# Fitting a helical minibinder to a winged helix-turn-helix domain

A tyrosine ends the target chain, offering an aromatic ring and exposed backbone at one edge of the binding site. The target is a winged helix-turn-helix domain-containing protein from Bacteroidota, and the binder is a helical miniprotein of 93 residues. All structures and binding outcomes described here come from computational prediction, not experiment.

Target sequence: MITEKLKNDVRTVLATLEEEGMMSVGELVYYTNLEEQDIMQVLAWLNEEKKVYLSSEKKRDCHVMLIY

Starting binder: STEEVIEIAEKYLKKLRAVDPKDIEKIKEVLRAFLAEIMPAASEKQKKVIKENLKNLYKAAKERGEKEAKKTLAEFLEALIESLKRLKEEEEN

Here is the predicted structure of the unmutated complex.
Amino acid sequence: MITEKLKNDVRTVLATLEEEGMMSVGELVYYTNLEEQDIMQVLAWLNEEKKVYLSSEKKRDCHVMLIY
Amino acid sequence: STEEVIEIAEKYLKKLRAVDPKDIEKIKEVLRAFLAEIMPAASEKQKKVIKENLKNLYKAAKERGEKEAKKTLAEFLEALIESLKRLKEEEEN
């Protein structure tokens, strides 16, 4: 079960990535005004669902791209 | 080098052409594998070119849907290759 907060955060992150094409975690924190921990939780969930590619950089330098 | 990233994009375009257009999961895997290979090889300038082309990919994918997924991804790779060739020409001048 995912929380309503997580659902909303996922929606926000997906919309941002769709519009921008690619963003670092640092850019996502800045642009969404979400905490880094919340961003990382969203990305873990999206990555498990195979909806994103995450680059090999660490923490805020990691780049995020949608898989459709 | 820019030539190396062009070769990566051309490799994945060739791989994509062999994929059944109904096999949506394979089409997505081609995109994932492409990103996994090109992102570590790309310079900052090349990543900017990739970013701009990804914006167009996602817009097209949303508008055209999954049944057009193969054609949409092929057009992305073709446009990216052209963008990278222009970047290569600029670097040589």

On the target, Y68 follows a strand carrying M65 and L66. Nearby lie Y53, on another strand, and M22, in the loop after a helix ending in E18, E19 and E20. The binder meets this surface mainly with helices 2 and 3. Each round makes one or more replacements in the template, the most favorable design up to that point, and is judged against it.

## 1. R32L

Replacing R32 in binder helix 2 with leucine makes predicted affinity far lower. The arginine lies against target K50 and I67 and hydrogen bonds to the backbone of target K50 and V52. Leucine is shorter and has no polar group, which may explain the loss, but the variant cannot be placed reliably on the target. R32 stays.

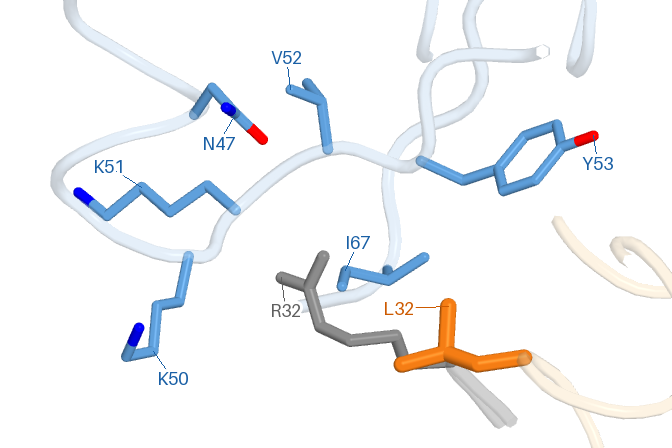
R32L near target K50, V52 and I67, with the old side chain in gray, the new one in orange and target residues in blue. Here and below, any dashes link polar atoms that lie close in one sampled model; the text goes by what most predictions agree on, which may be fewer bonds.

## 2. R32I

Isoleucine at the same position, R32I, is also expected to reduce affinity greatly, and again no trustworthy complex emerges. Like leucine, it lacks arginine's reach and hydrogen bond donors, and its branch next to the backbone suits a helix less well. The template is unchanged.

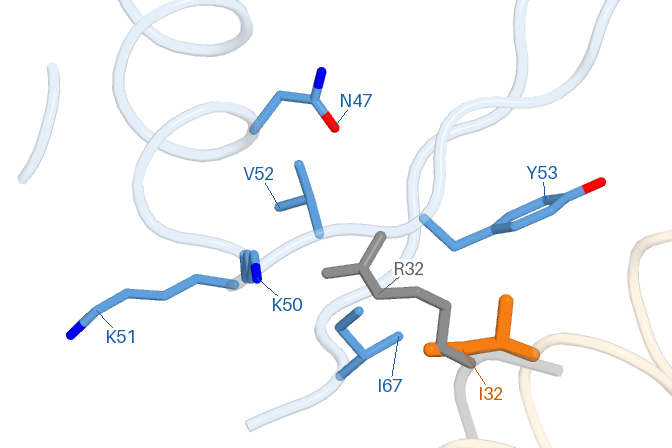
R32I beside target K50, V52, Y53 and I67.

## 3. K55R

With K55R in binder helix 3, predicted affinity is far lower. Arginine preserves the lysine's contact with target E20 and adds a hydrogen bond to the backbone of target E19, while binder Y58 loses touch with target E18. These modest shifts do not explain so large a drop. Lysine is retained.

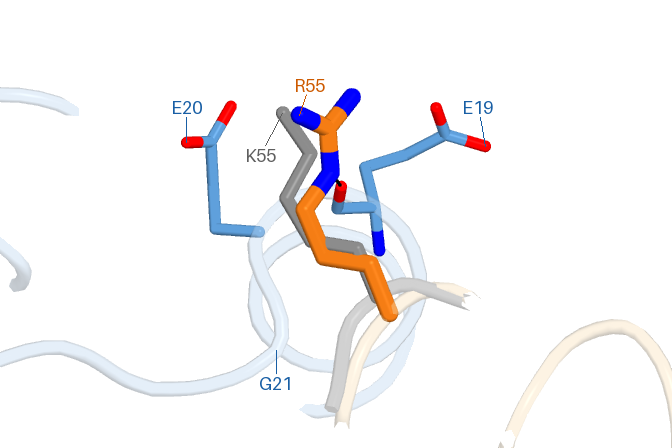
K55R next to target E19, E20 and G21.

## 4. L35I

The helix 2 replacement L35I is expected to reduce affinity sharply. Leucine rests on target Y53 and M65, in the hydrophobic middle of the site. Its isomer is just as nonpolar, so shape or helix preference is the likelier cause, although the variant's placement is too uncertain to show this. L35 remains.

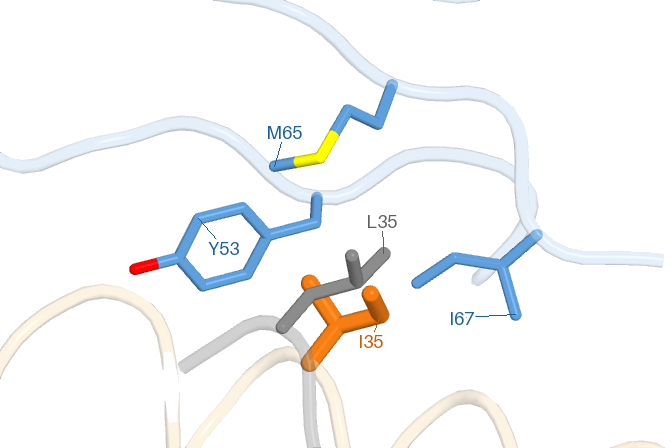
L35I among target Y53, M65 and I67.

## 5. L31Q

L31Q, in helix 2, is expected to enhance affinity. Leucine touches only target I67. Glutamine keeps that contact, extends to target Y68 and hydrogen bonds to the backbone of target L66 and Y68. Elsewhere, binder Y58 gains a hydrogen bond to the backbone of target G21, and binder R32 lets go of target K50. A longer, more flexible side chain appears to suit this exposed edge, and the variant becomes the template.

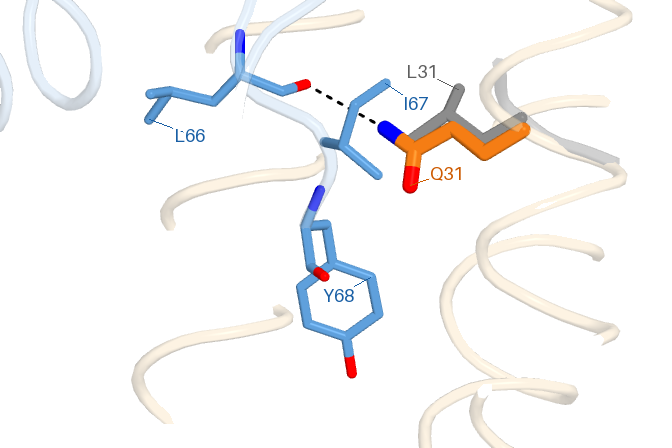
L31Q alongside target L66, I67 and Y68.

## 6. A18T, R32Y and N56E

Together, A18T, R32Y and N56E leave predicted affinity about the same. Binder positions 18 (helix 1) and 56 (helix 3) make no lasting target contact before or after. At position 32, tyrosine gives up arginine's hydrogen bond to the target V52 backbone but lies against target Y53 as well as I67. The exchange may be an even one, though the other replacements could mask its effect. None is adopted.

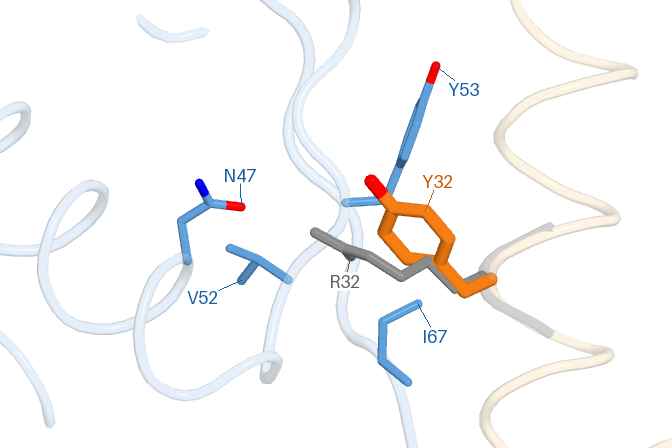
R32Y with target N47, V52, Y53 and I67.

## 7. T2S, K15L and M39F

Predicted affinity is higher after T2S, K15L and M39F. The first two lie in helix 1, away from the interface. In helix 2, phenylalanine keeps the methionine's contacts with target M22 and M65, leaves Y53 and reaches target S55 and H63. Binder K51 also gains a salt bridge to target E20. The ring is a plausible source of the gain, but this round cannot separate the replacements. All three enter the template.

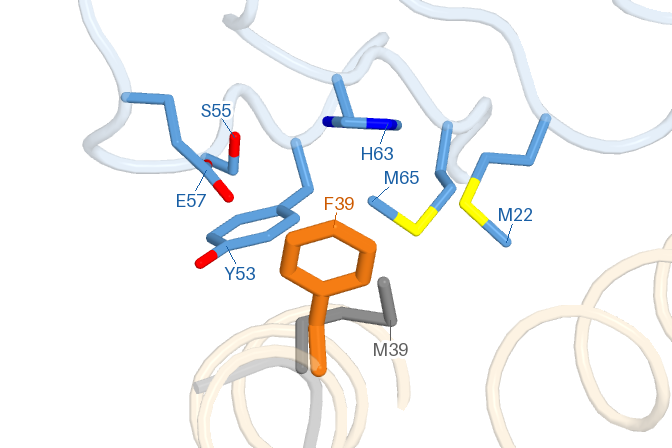
M39F surrounded by target M22, Y53, S55, H63 and M65.

## 8. R32Y

Made alone, R32Y has little effect on predicted affinity. Tyrosine again trades the hydrogen bond to target V52 for contact with target Y53, and binder F39 now touches Y53 too. That backbone bond is therefore dispensable in this template. Position 32 may simply need a large side chain, though leucine and isoleucine were tested on an earlier design. Arginine stays.

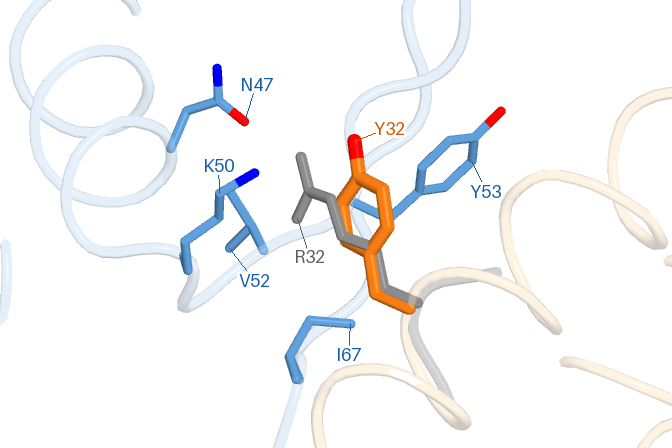
R32Y near target K50, V52, Y53 and I67.

## 9. F39M

Reverting with F39M lowers predicted affinity. Methionine touches target M22, Y53 and M65 but falls short of S55 and H63, and the salt bridge from binder K51 to target E20 disappears. Because S2 and L15 are still present, this isolates a contribution from F39, whose broad, rigid ring probably covers the patch more fully. The template keeps it.

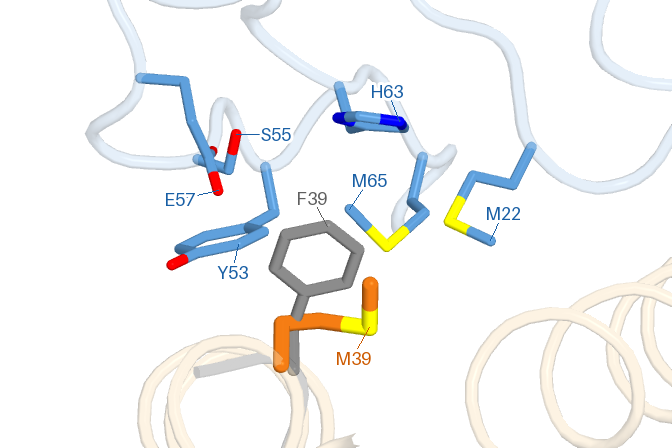
F39M facing target M22, Y53, S55, H63 and M65.

## 10. K55R

On the present template, K55R leaves predicted affinity essentially unchanged. As in round 3, arginine lies against target E20 and bonds to the E19 backbone, but this time binder Y58 loses no contact. The cost of this replacement seems to depend on the surrounding design, and in neither case does the extra hydrogen bond bring a benefit. K55 is kept.

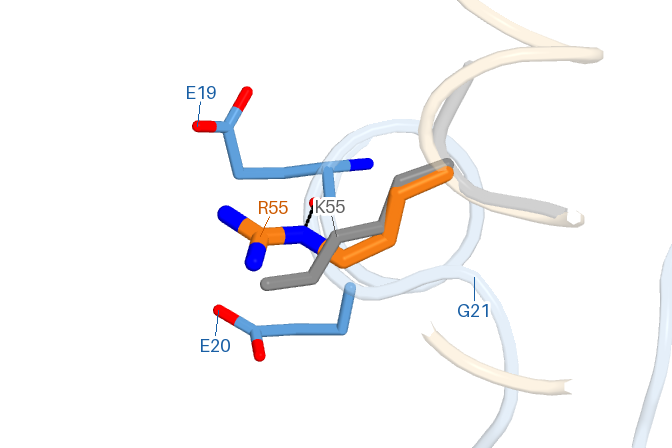
K55R beside target E19, E20 and G21.

## 11. L57F

L57F, in helix 3, gives higher predicted affinity. The leucine, which touched target Y68 in the starting design, no longer does so consistently, and phenylalanine restores the contact. Binder F39 also picks up target Y53. In exchange, binder K28 leaves Y68, and binder Q31 and R32 lose their backbone bonds to target L66 and V52, respectively. Contact between the aromatic rings appears to outweigh these losses, and F57 is carried forward.

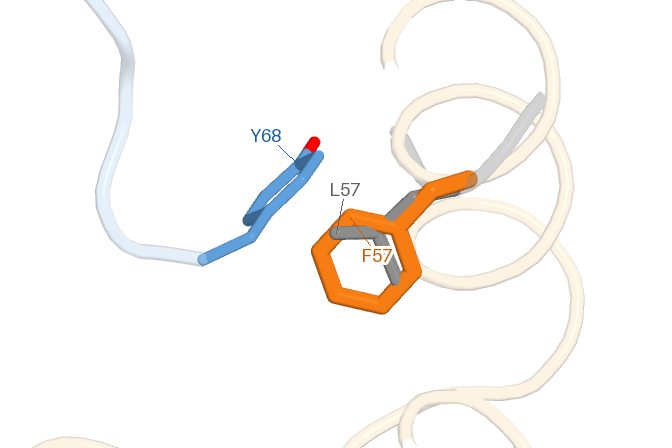
L57F next to target Y68.

## 12. K62F

The helix 3 replacement K62F is expected to reduce affinity. Lysine both touches target Y68 and forms a salt bridge with target E18, whereas phenylalanine keeps only the Y68 contact. Binder I50 and L54 also part from target M22, although K28 and R32 recover earlier contacts. A positive charge seems more useful beside E18 than another ring, so K62 remains.

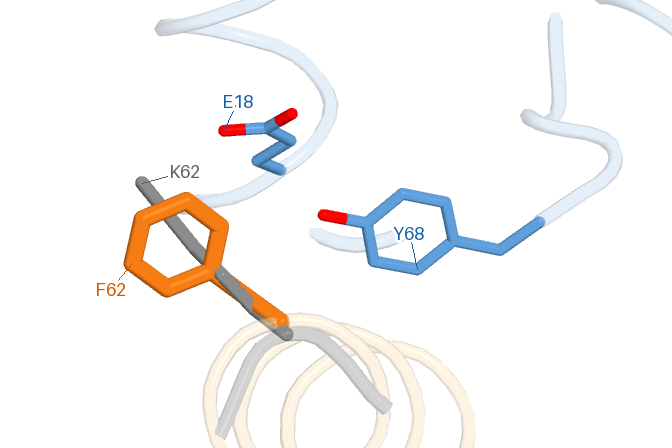
K62F with target E18 and Y68.

## 13. F57E

Predicted affinity falls with F57E. Glutamate makes no persistent target contact where phenylalanine lay against Y68. Binder F39 loses target Y53, and binder I50 and L54 lose target M22, which small gains elsewhere apparently cannot offset. This supports the inference that position 57 benefits from a large nonpolar face. The template retains F57.

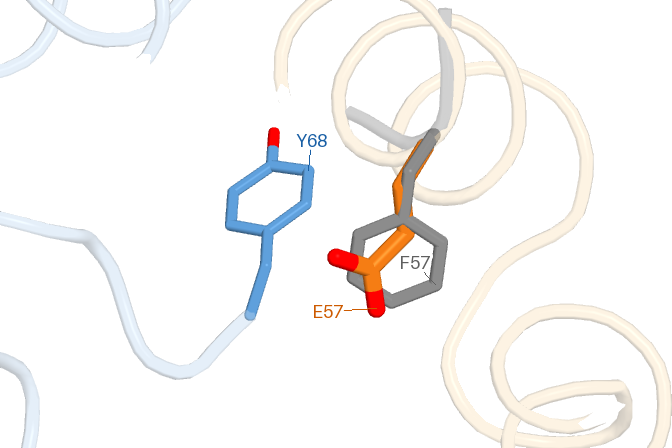
F57E beside target Y68.

## 14. Q31V, A36L and Y58E

Combining Q31V, A36L and Y58E makes predicted affinity far lower, and no dependable binding mode is found. Valine cannot reproduce the bond from Q31 to the target Y68 backbone, and leucine may crowd target Y53, which A36 touches. Glutamate removes a helix 3 ring that contacts target E18, G21, L66 and Y68 and bonds to the G21 and L66 backbone; it also brings negative charge near E18. Any of these could be responsible, and all are discarded.

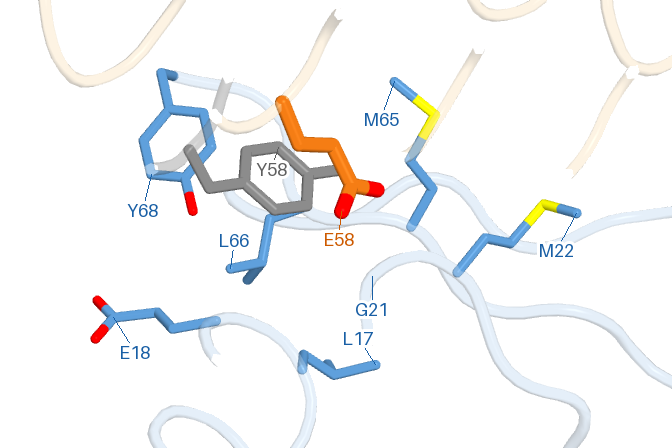
Y58E among target L17, E18, G21, L66 and Y68.

## 15. K28A, Q31D and K62D

K28A, Q31D and K62D together are expected to reduce affinity severely. The variant has no well-defined position on the target, so only the old contacts can guide an explanation. K28, in helix 2, and Q31 both lie against target I67, and both are shortened. At binder position 62, aspartate could turn attraction to target E18 into repulsion. The individual effects are unresolved, and the template stands.

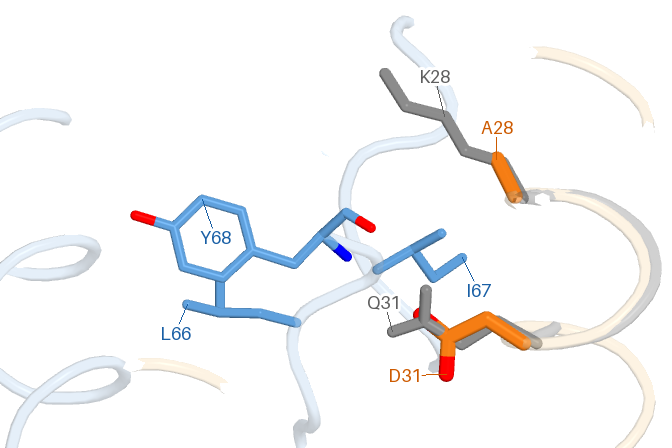
Q31D and K28A near target L66, I67 and Y68, with the variant laid onto the earlier design's pose.

## 16. K51L, L54I and K55H

Predicted affinity is much lower with K51L, L54I and K55H, all in helix 3. Leucine at 51 still touches target M22 but loses the salt bridge to E20 and the bonds to the E20 and M22 backbone. Isoleucine at 54 keeps M22 but leaves target G21 and M65, and histidine at 55 only grazes E20. Binder F39 also loses target M22, S55 and H63. The grip around the M22 loop seems to loosen, though no single replacement can be blamed. None is kept.

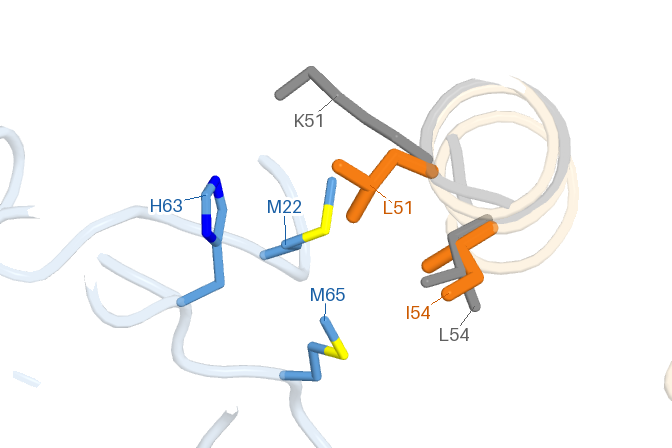
K51L and L54I near target M22, H63 and M65, with the old binder laid onto the new pose.

## 17. Q31L

Restoring the original leucine with Q31L is expected to reduce affinity. It touches target I67 but cannot bond to the Y68 backbone. Binder F39 loses target Y53, and binder I50 and L54 lose target M22, suggesting that the fit shifts across the interface. The result agrees with round 5, and Q31 stays.

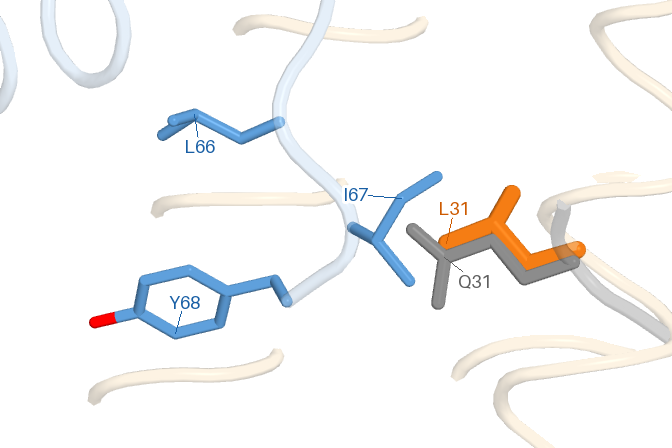
Q31L alongside target L66, I67 and Y68.

## 18. Q31M

With Q31M, predicted affinity holds roughly steady. Methionine also touches target I67 without bonding to the Y68 backbone. Binder K28 regains target Y68, while binder Y58 loses its bond to target G21. Since methionine matches glutamine and leucine does not, a long, flexible shape may matter more here than the hydrogen bond. Glutamine is retained.

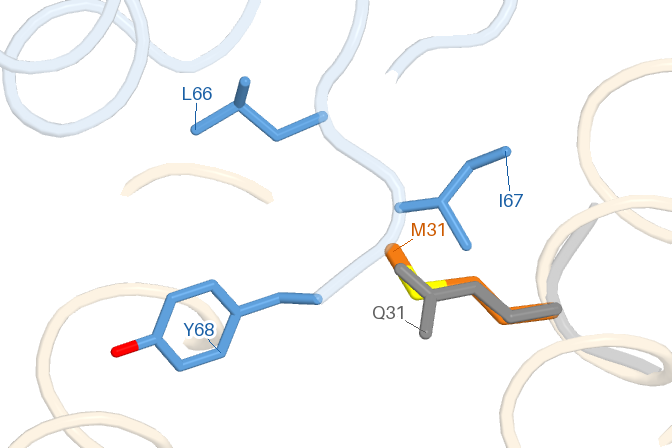
Q31M with target L66, I67 and Y68.

## 19. F39L, F57K and Y58N

Replacing three aromatic residues through F39L, F57K and Y58N gives lower predicted affinity. Leucine at 39 keeps target Y53 and M65 but loses M22, S55 and H63. Lysine at 57 only brushes target L66 and Y68. Asparagine at 58 still touches target E18 and Y68 and bonds to the L17 backbone, but gives up G21 and L66. Reduced coverage is a likely cause, though it cannot be apportioned among the replacements. The template is unchanged.

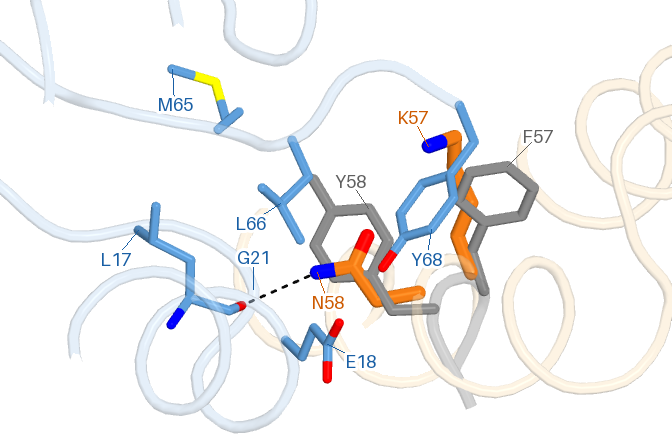
Y58N and F57K near target L17, E18, G21, L66 and Y68.

## The final design

The best design is that of round 11, carrying T2S, K15L, L31Q, M39F and L57F. Its predicted affinity is far higher than that of the starting binder, and its interface is modelled with confidence.

Final binder: SSEEVIEIAEKYLKLLRAVDPKDIEKIKEVQRAFLAEIFPAASEKQKKVIKENLKNFYKAAKERGEKEAKKTLAEFLEALIESLKRLKEEEEN

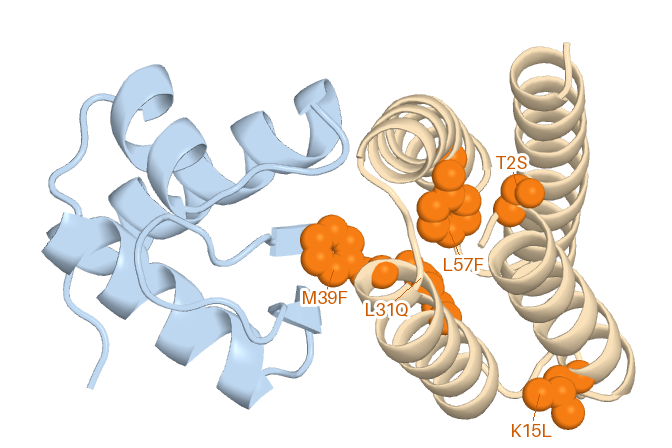
The whole final complex, with the target in pale blue, the binder in pale orange and side chains that differ from the start as orange spheres.

## What the target asks of a binder

The predictions favor broad nonpolar coverage of target M22, Y53 and M65, supplied by binder L35, F39 and L54. At the end of the target chain, they favor an aromatic ring at binder position 57 against Y68, and a long, flexible side chain at 31, glutamine or methionine, beside I67. Position 32 accepts arginine or tyrosine.

Along the acidic edge, the favored design pairs binder K62 with target E18 and binder K51 with target E20, while binder Y58 bonds to the backbone of target G21 and L66. The support for K51, L54 and Y58 is less direct, since they were changed only in combinations.

The same predictions argue against isoleucine at binder position 35, leucine at 31, leucine or isoleucine at 32, methionine at 39, glutamate at 57 and phenylalanine at 62. Arginine at 55 is neutral at best. Overall, they favor side chains that fit and cover this surface, and an added hydrogen bond alone is a poor guide to higher predicted affinity.